# Side-chain replacements in a nanobody against Nuclear receptor 2C2-associated protein

The target is Nuclear receptor 2C2-associated protein: MTSVIKDASSIRVSSVLNRDVKQFGKKYMFDDDVETCWNSDSGLPQYVILDFTEPVHVNELRIKFQGGFVGKDCQVQASNGESEFTHVTDFYPEDINSLQVFKVNDFPKGSTKVKILFAGSTDFFGRITIYKLDLLGGVS

The starting nanobody, numbered sequentially along its chain: QLQLVESGGGLVQAGGSLRLSCTASGSIYDMGWFRQGPGKEREFVAVIRWSDGSTYYVDSVKGRFTISRDNAKNTLYLQMNSLKSEDTAVYYCAAVSESNLFQIYWGKGTRVTVSS

Backbone model:
Amino acid sequence: MTSVIKDASSIRVSSVLNRDVKQFGKKYMFDDDVETCWNSDSGLPQYVILDFTEPVHVNELRIKFQGGFVGKDCQVQASNGESEFTHVTDFYPEDINSLQVFKVNDFPKGSTKVKILFAGSTDFFGRITIYKLDLLGGVS
Amino acid sequence: QLQLVESGGGLVQAGGSLRLSCTASGSIYDMGWFRQGPGKEREFVAVIRWSDGSTYYVDSVKGRFTISRDNAKNTLYLQMNSLKSEDTAVYYCAAVSESNLFQIYWGKGTRVTVSS
């Protein structure tokens, strides 16, 4: 299985701190730089949505947060592009800085959209900080 | 250094209303209301994004509580209507300063007691 991030046609996030995409934008989750990160703004839920032009499957989620700004009660969701997002799996990150790995089972066939939903945060204002987000699987 | 002064707490009968206020001394990025009930952890009640005025509420207060702000007075409000005994808590104002977006400043809290 390989990263499918490179196959995404677009990536969207729920919010960016101070709307400052140059300092805190989504691209910093995928630049392989350990010092740059996406910082969300306040509020819940927070999310990342990836769109694909061809169906994908996802077997594994890898995510590195900033401790203190870690998602709580999180989900992987999927859509075939014509339907609403459906639940695939729950995951429960620890409040730590190291890379965390979560298995994704029973990923729906024909999926062209993937949503990572953060229903809560260890930050009281609902903020999420991510240094690295990766989805492993393949193009179907 | 950001200082927060809450007011408006008190004793009220169930079904009644209270309005909490919080005045900040300094530049604000975000503000919100939080509460800690007897034997419970501090929990989110409502947050307002200062930049665009978007509001977020815990489900248990939706339709009953309204968070609002007065930028000229640097003041946050919480209008609490249709109060229930489970709303009894110490209510805390909190803010994120523009000078340090990752530090939260807390007020001392104001007690709200809802009697049946």
């Amino acid at each position: 299985m390989t990263s499918v991030i490179k196959d995404a046609s677009s990536i969207r996030v729920s919010s960016v701190l101070n709307r400052d995409v140059k300092q805190f934008g989504k691209k910093y989750m995928f630049d392989d730089d350990v010092e740059t990160c996406w910082n969300s703004d306040s509020g819940l839920p927070q999310y990342v949505i990836l769109d694909f032009t061809e169906p994908v499957h996802v077997n594994e989620l890898r995510i590195k947060f900033q401790g203190g700004f870690v998602g709580k009660d999180c989900q992987v969701q999927a859509s075939n592009g014509e339907s609403e997002f459906t639940h695939v799996t729950d995951f429960y990150p620890e409040d730590i800085n190291s890379l965390q790995v979560f298995k994704v089972n029973d990923f729906p066939k024909g999926s062209t959209k993937v949503k990572i939903l953060f229903a809560g945060s260890t930050d009281f204002f609902g903020r999420i900080t991510i240094y690295k987000l990766d989805l492993l699987g393949g193009v179907s | 250094q950001l200082q927060l002064v809450e007011s408006g707490g008190g004793l009220v009968q169930a079904g009644g209303s209270l309005r909490l206020s919080c005045t900040a001394s300094g530049s604000i990025y975000d503000m919100g209301w939080f509460r800690q009930g007897p034997g419970k952890e501090r929990e989110f009640v409502a947050v307002i994004r200062w930049s665009d005025g978007s509001t977020y509420y815990v489900d248990s207060v939706k339709g009953r509580f309204t968070i609002s702000r007065d930028n000229a007075k640097n003041t946050l409000y919480l209008q609490m209507n249709s109060l229930k005994s489970e709303d009894t808590a110490v209510y805390y104002c909190a803010a994120v300063s523009e000078s340090n977006l990752f530090q939260i400043y807390w007020g001392k809290g104001t007690r709200v007691t809802v009697s049946s």

All structures and outcomes here are computed, so they are plausible predictions that no measurement has confirmed.

## Ile104Thr

What happens when Ile104, in the binder's CDR3 loop, becomes a small, polar threonine? The variant ranks about the same, and the starting design remains the reference, the design to beat. Threonine rests against target Phe125 as isoleucine does and adds a hydrogen bond to target Arg127. Losses elsewhere, including binder Arg49's bond to the backbone of target Ser42, may offset that gain.

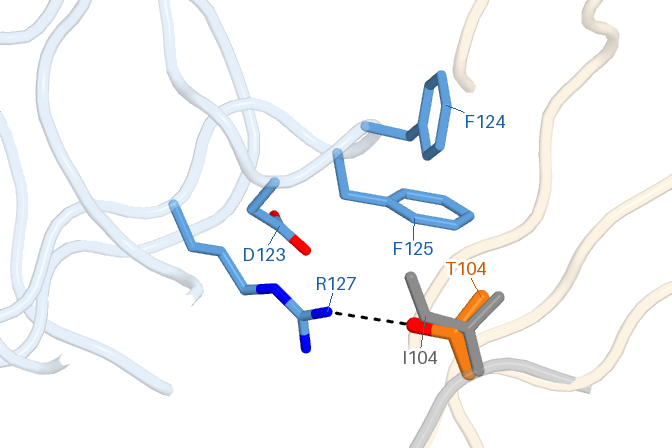
Ile104Thr, with the old side chain in gray, the new in orange, and target Asp123, Phe124, Phe125 and Arg127 in blue. These views use one predicted model apiece and draw its polar contacts as dashes; the text goes by what most predictions agree on, which may be fewer bonds.

## Asp30Leu

How does the binder fare with leucine in place of Asp30 in CDR1? It ranks far worse. Aspartate sits near a like charge, target Asp41, but it also hydrogen-bonds to target Ser42 and touches Phe125. With leucine the binder cannot be placed reliably, so we can only infer that the polar bond or the smaller size matters more than relieving repulsion.

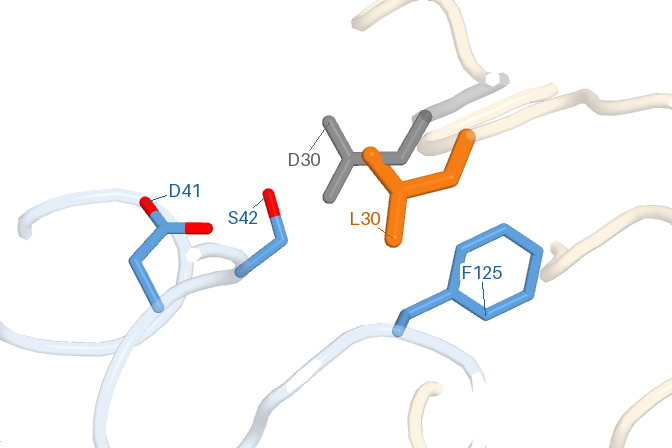
Asp30Leu beside target Asp41, Ser42 and Phe125.

## Ala94Val

What does Ala94Val do at the base of CDR3? It gives a far poorer predicted binder. Alanine's methyl group lies against target Phe125, whereas the valine variant yields no dependable complex. The likely reason is that a branched side chain crowds the space this ring occupies.

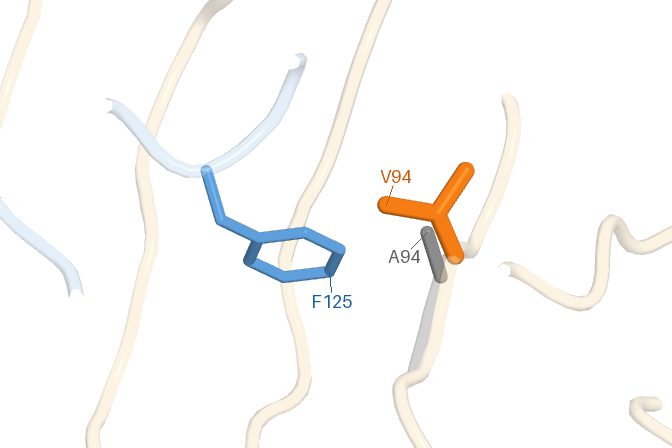
Ala94Val next to target Phe125.

## Ile104Tyr

And if binder Ile104 becomes tyrosine? This variant ranks better and becomes the reference. Isoleucine touches only target Phe125, while tyrosine also lies against target Asp123 and Arg127 and hydrogen-bonds to Asp123. A broad ring tipped with a hydroxyl seems well matched to a patch that mixes aromatic and charged groups.

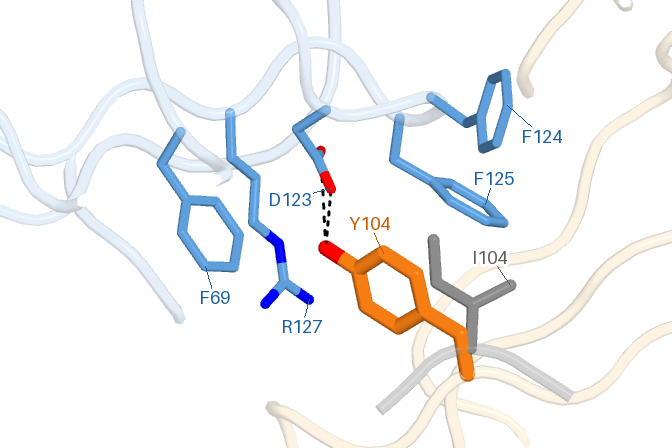
Ile104Tyr among target Phe69, Asp123, Phe124, Phe125 and Arg127.

## Leu101Pro

What follows from Leu101Pro, in the middle of CDR3? The variant ranks far worse than the new reference. The backbone hydrogen bond to target Arg127 survives, but proline gives up leucine's contacts with target Leu17 and Asn18. Binder Phe102 also leaves target Leu17, and binder Tyr29 loses its bond to target Asp41. Uncovering the hydrophobic Leu17, with nothing to take over, plausibly explains much of the cost.

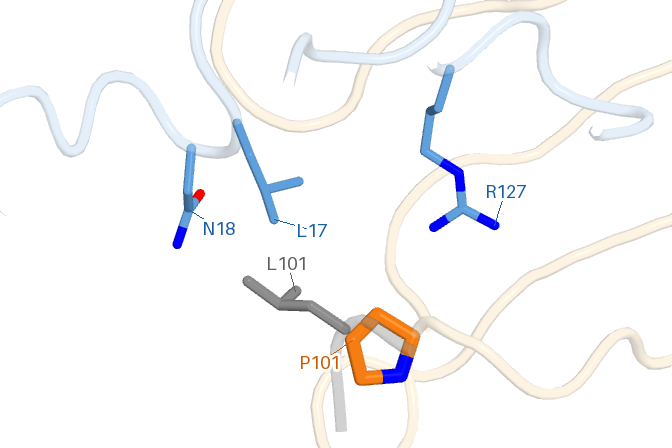
Leu101Pro with target Leu17, Asn18 and Arg127.

## Val96Leu

Does one more carbon in CDR3, through Val96Leu, make a difference? It does: this is a poorer predicted binder, and valine stays. Leucine keeps the contact with target Phe125 and extends to Arg127, while binder Tyr104 gains packing and a hydrogen bond with target Phe124. These gains leave the decline unexplained, so added contact alone is an unreliable guide.

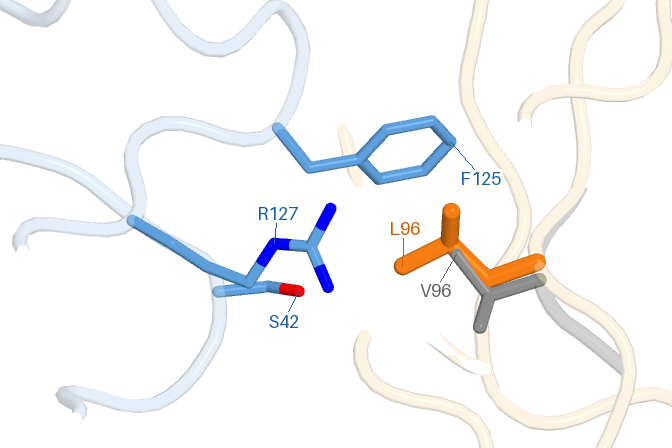
Val96Leu near target Ser42, Phe125 and Arg127.

## Phe102Gln

How does glutamine compare with Phe102 in the same loop? The variant ranks far worse. Phenylalanine lies against target Leu17 and Phe24, and glutamine leaves both to touch target Phe69. All three are hydrophobic, so a flexible, polar amide is probably a weak substitute for a ring.

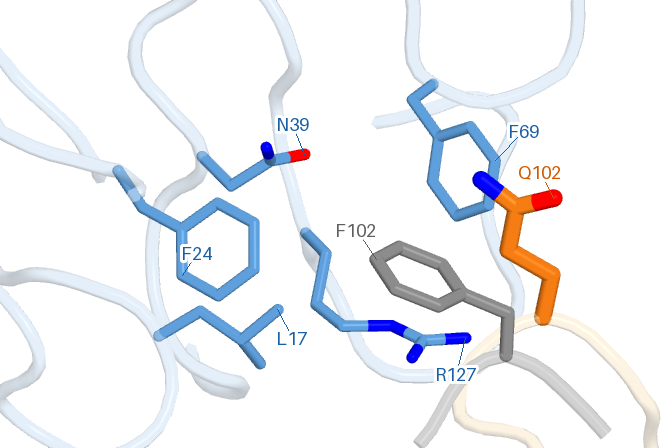
Phe102Gln among target Leu17, Phe24, Asn39, Phe69 and Arg127.

## Asp30Ala, Val96Ile and Tyr104Ile

What if Asp30Ala in CDR1 comes together with Val96Ile and Tyr104Ile in CDR3? The result is a far poorer predicted binder. All three positions still touch target Phe125, and Ile96 reaches target Arg127, but the hydrogen bonds to target Ser42 and Asp123 are gone. We have seen isoleucine trail tyrosine at 104, although the large drop here cannot be assigned to any one replacement.

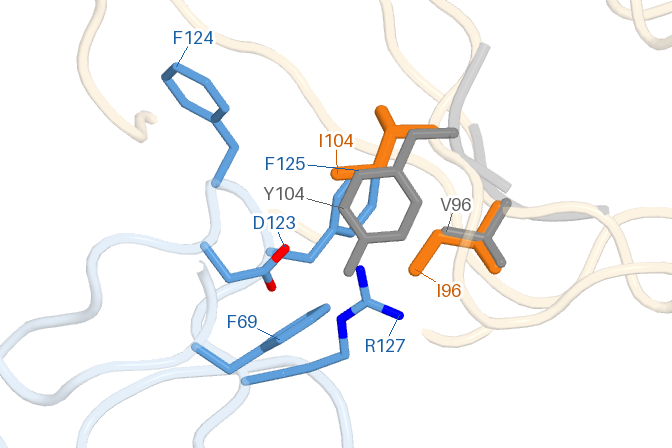
Tyr104Ile and Val96Ile with target Phe69, Asp123, Phe124, Phe125 and Arg127.

## Leu101Glu

What does a negative charge do in CDR3, introduced as Leu101Glu? The variant ranks far worse. Leucine covers target Leu17 and Asn18 while its backbone bonds to target Arg127; with glutamate, no trustworthy arrangement emerges. One might expect an acid to pair with that arginine, but the existing bond belongs to the backbone, and the side chain's surroundings appear to favor hydrocarbon.

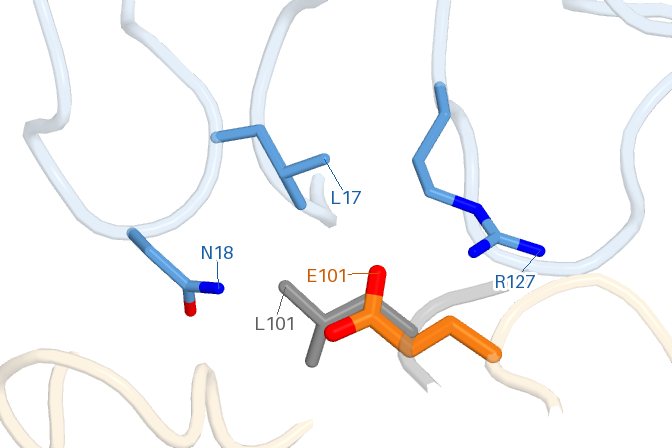
Leu101Glu beside target Leu17, Asn18 and Arg127.

## Tyr29Pro, Asp52Tyr and Tyr56Met

How does Tyr29Pro in CDR1 combine with Asp52Tyr and Tyr56Met in the CDR2 region? Together they make a far poorer predicted binder. Proline gives up Tyr29's hold on target Leu17, Asn18 and Asp41. Tyr52 trades a salt bridge with target Arg19 for packing there and a bond to the backbone of target Asn18, while Met56 still meets target Gly43. The whole binder shifts and sheds CDR3 contacts too, so no single cause can be isolated.

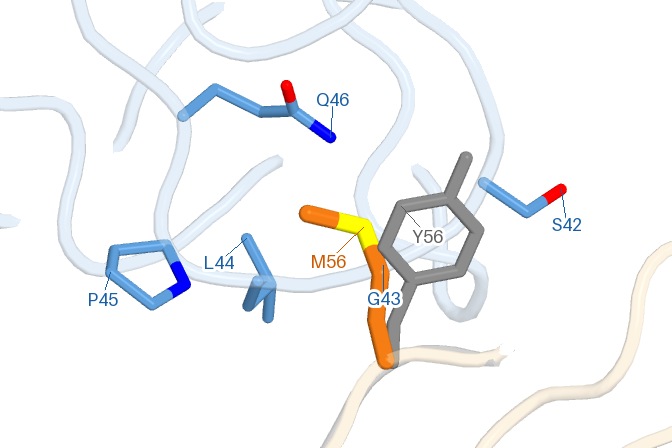
Tyr56Met near target Ser42, Gly43 and Leu44, with the old binder laid onto the new pose.

## Met31Val

What about Met31Val, where CDR1 meets the framework? This variant ranks worse. Both side chains only graze target Phe125, yet nearby binder Tyr29 loses its contact with target Leu17 and its bonds to Asn18 and Asp41, while binder Ser51 and Val96 gain contacts. This methionine usually points into a nanobody's core, so it may help indirectly by positioning CDR1.

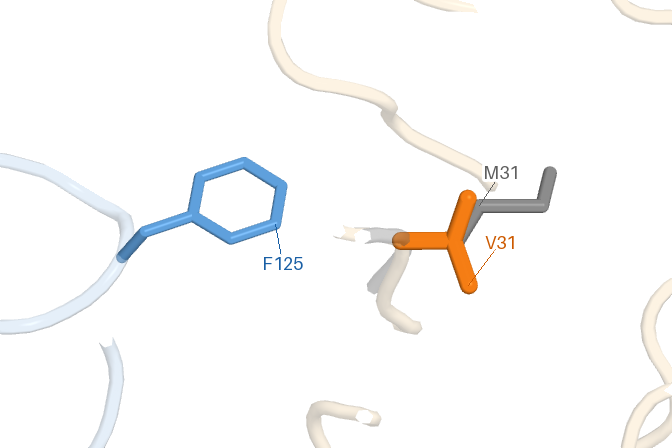
Met31Val with target Phe125.

## Asp30Ala, Ser99Arg and Tyr104Thr

Where does the binder land with Asp30Ala in CDR1 plus Ser99Arg and Tyr104Thr in CDR3? It ranks far worse. Alanine cannot keep the bond to target Ser42, and threonine loses target Asp123 and Arg127 and scarcely reaches Phe125. Arg99, like the serine it replaces, finds no lasting partner. The individual costs are unknown, but once again a large drop accompanies the loss of hydrogen bonds from positions 30 and 104.

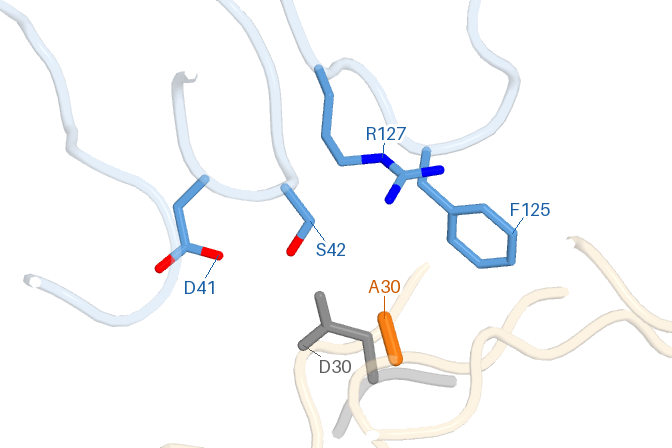
Asp30Ala among target Asp41, Ser42, Phe125 and Arg127.

## Met31Glu, Ala95Leu and Leu101Thr

What comes of combining Met31Glu at the end of CDR1 with Ala95Leu and Leu101Thr in CDR3? The variant is a far poorer predicted binder, and its placement is too uncertain to interpret. In the reference, Met31 and Ala95 only brush target Phe125, while Leu101 covers target Leu17 and Asn18. A buried charge, crowding at the loop's base and lost hydrophobic cover are all possible causes.

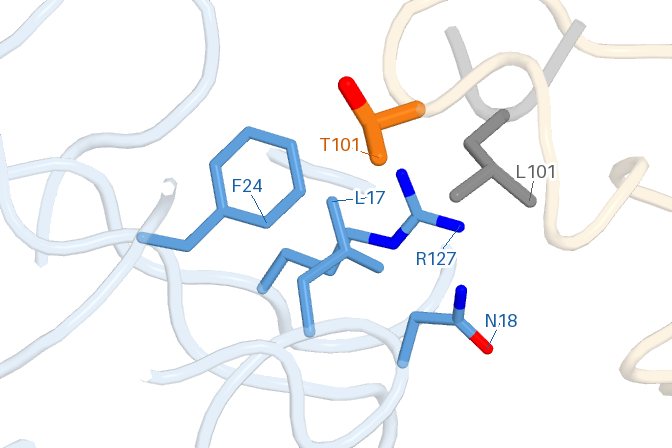
Leu101Thr near target Leu17, Asn18, Phe24 and Arg127, with the variant laid onto the earlier design's pose.

## Val47Leu, Glu98Leu and Leu101Pro

And what of Val47Leu at the start of CDR2, together with Glu98Leu and Leu101Pro in CDR3? This is a better predicted binder, and all three replacements join Tyr104 in the reference. Leu47 keeps valine's contact with target Phe125 and extends to Ser42 and Gly43. Where Glu98 has no regular partner, Leu98 settles against target Leu17 and Asn18, the very residues that position 101 gives up. Pro101 retains the backbone bond to target Arg127, and binder Ser51 gains a bond to target Asp41.

Why does a proline that is so costly alone fit here? Leu98 plausibly takes over the work of Leu101, although no variant separates its effect from that of Leu47.

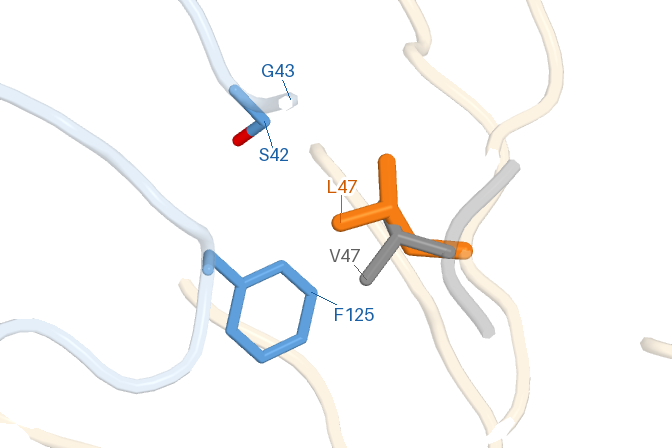
Val47Leu beside target Ser42, Gly43 and Phe125.

## Tyr29Asn

How does the smaller asparagine serve in place of Tyr29 in CDR1? The variant ranks worse, so tyrosine stays. Tyrosine lies against target Leu17 and Asn18 and hydrogen-bonds to the latter's backbone, whereas asparagine makes only glancing contact with Asn18. It can form hydrogen bonds too, but apparently lacks the reach and surface for this site.

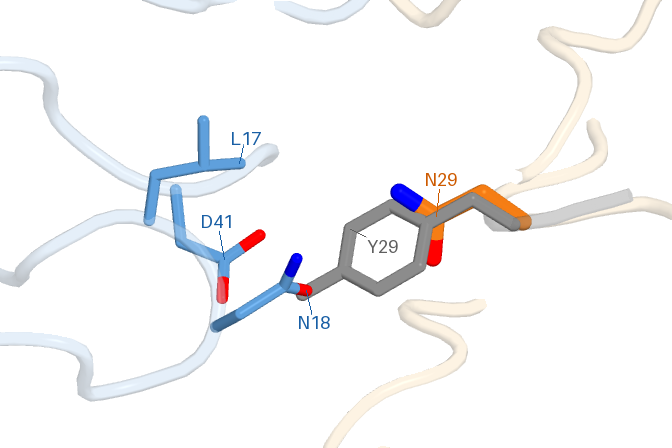
Tyr29Asn with target Leu17, Asn18 and Asp41.

## Tyr56Phe

What is the effect of removing a hydroxyl at the far edge of CDR2, through Tyr56Phe? The variant ranks better and becomes the reference. Either ring rests on target Gly43, where the lack of a side chain lets a flat group approach the backbone. The hydroxyl has no bond to the target in the outgoing reference, so removing it may lower the cost of shedding water. The contacts themselves do not explain the gain: binder Leu47 and Leu98 even lose touch with target Gly43 and Asn18, respectively.

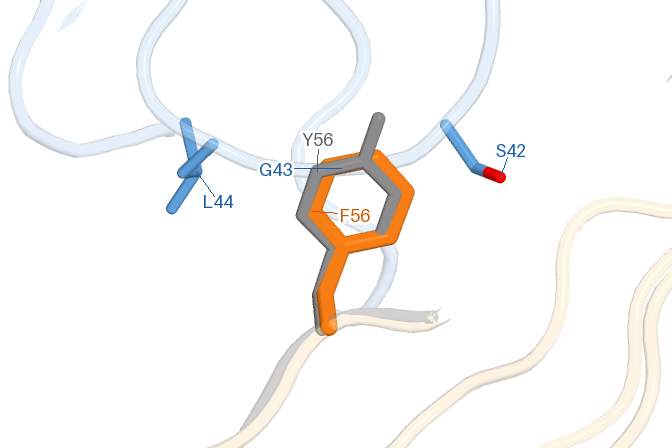
Tyr56Phe near target Ser42, Gly43 and Leu44.

## Tyr104His

What happens with a different aromatic ring in CDR3, as in Tyr104His? It makes a poorer predicted binder and is not kept. Histidine preserves the bond to target Asp123 and the packing against Phe124 and Phe125, but loses tyrosine's bond to the backbone of target Phe124. Although binder Tyr29 regains a bond to target Asp41, the longer reach of tyrosine at 104 seems to be worth more.

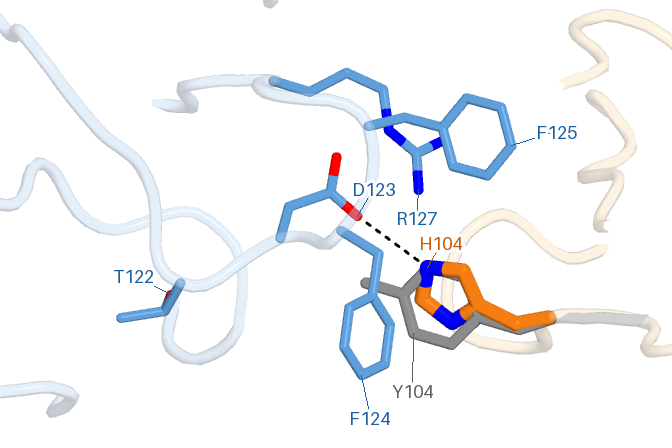
Tyr104His among target Thr122, Asp123, Phe124, Phe125 and Arg127.

## What the target asks of a binder

The best design overall carries Val47Leu, Tyr56Phe, Glu98Leu, Leu101Pro and Ile104Tyr. It ranks far better than the start, and its interface is predicted with confidence.

Its sequence is: QLQLVESGGGLVQAGGSLRLSCTASGSIYDMGWFRQGPGKEREFVALIRWSDGSTFYVDSVKGRFTISRDNAKNTLYLQMNSLKSEDTAVYYCAAVSLSNPFQYYWGKGTRVTVSS

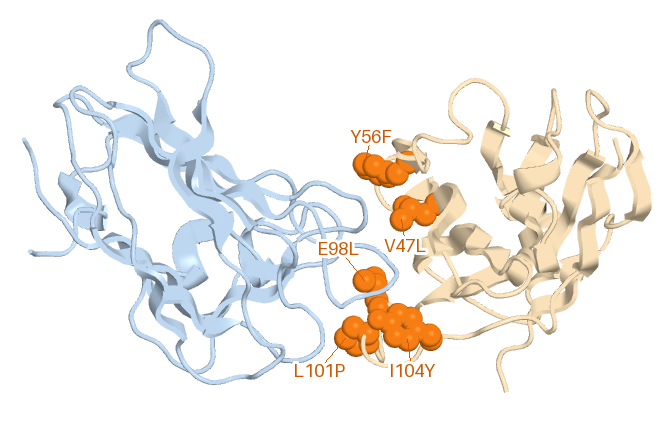
The final complex, with the target in pale blue, the binder in pale orange and the side chains that differ from the start as orange spheres.

The predictions favor a close-fitting, largely hydrophobic cradle for target Phe124 and Phe125, built from binder Phe34, Leu47, Ala94, Val96, Tyr104 and Trp106. Positions 94 and 96 do best left small. At 104, tyrosine leads the residues tried, probably because it combines aromatic packing with bonds to target Asp123 and the Phe124 backbone.

They also favor keeping target Leu17 covered, by binder Tyr29 and a CDR3 leucine at either 101 or 98, with the backbone at 101 bonded to target Arg127. Phenylalanine is preferred at 56, over target Gly43, and at 102, which ends up against target Gln66 and Phe69. Around target Asp41 and Ser42, binder Asp30, Arg49 and Ser51 supply the hydrogen bonds, and Asp30 appears worth keeping despite the neighboring like charge.

The predictions discourage an acid at binder position 101, a polar amide at 29 or 102, and the replacements tried at Met31, even though it hardly meets the target. Proline at 101 is favored only in a combination where another side chain covers the surface it leaves behind.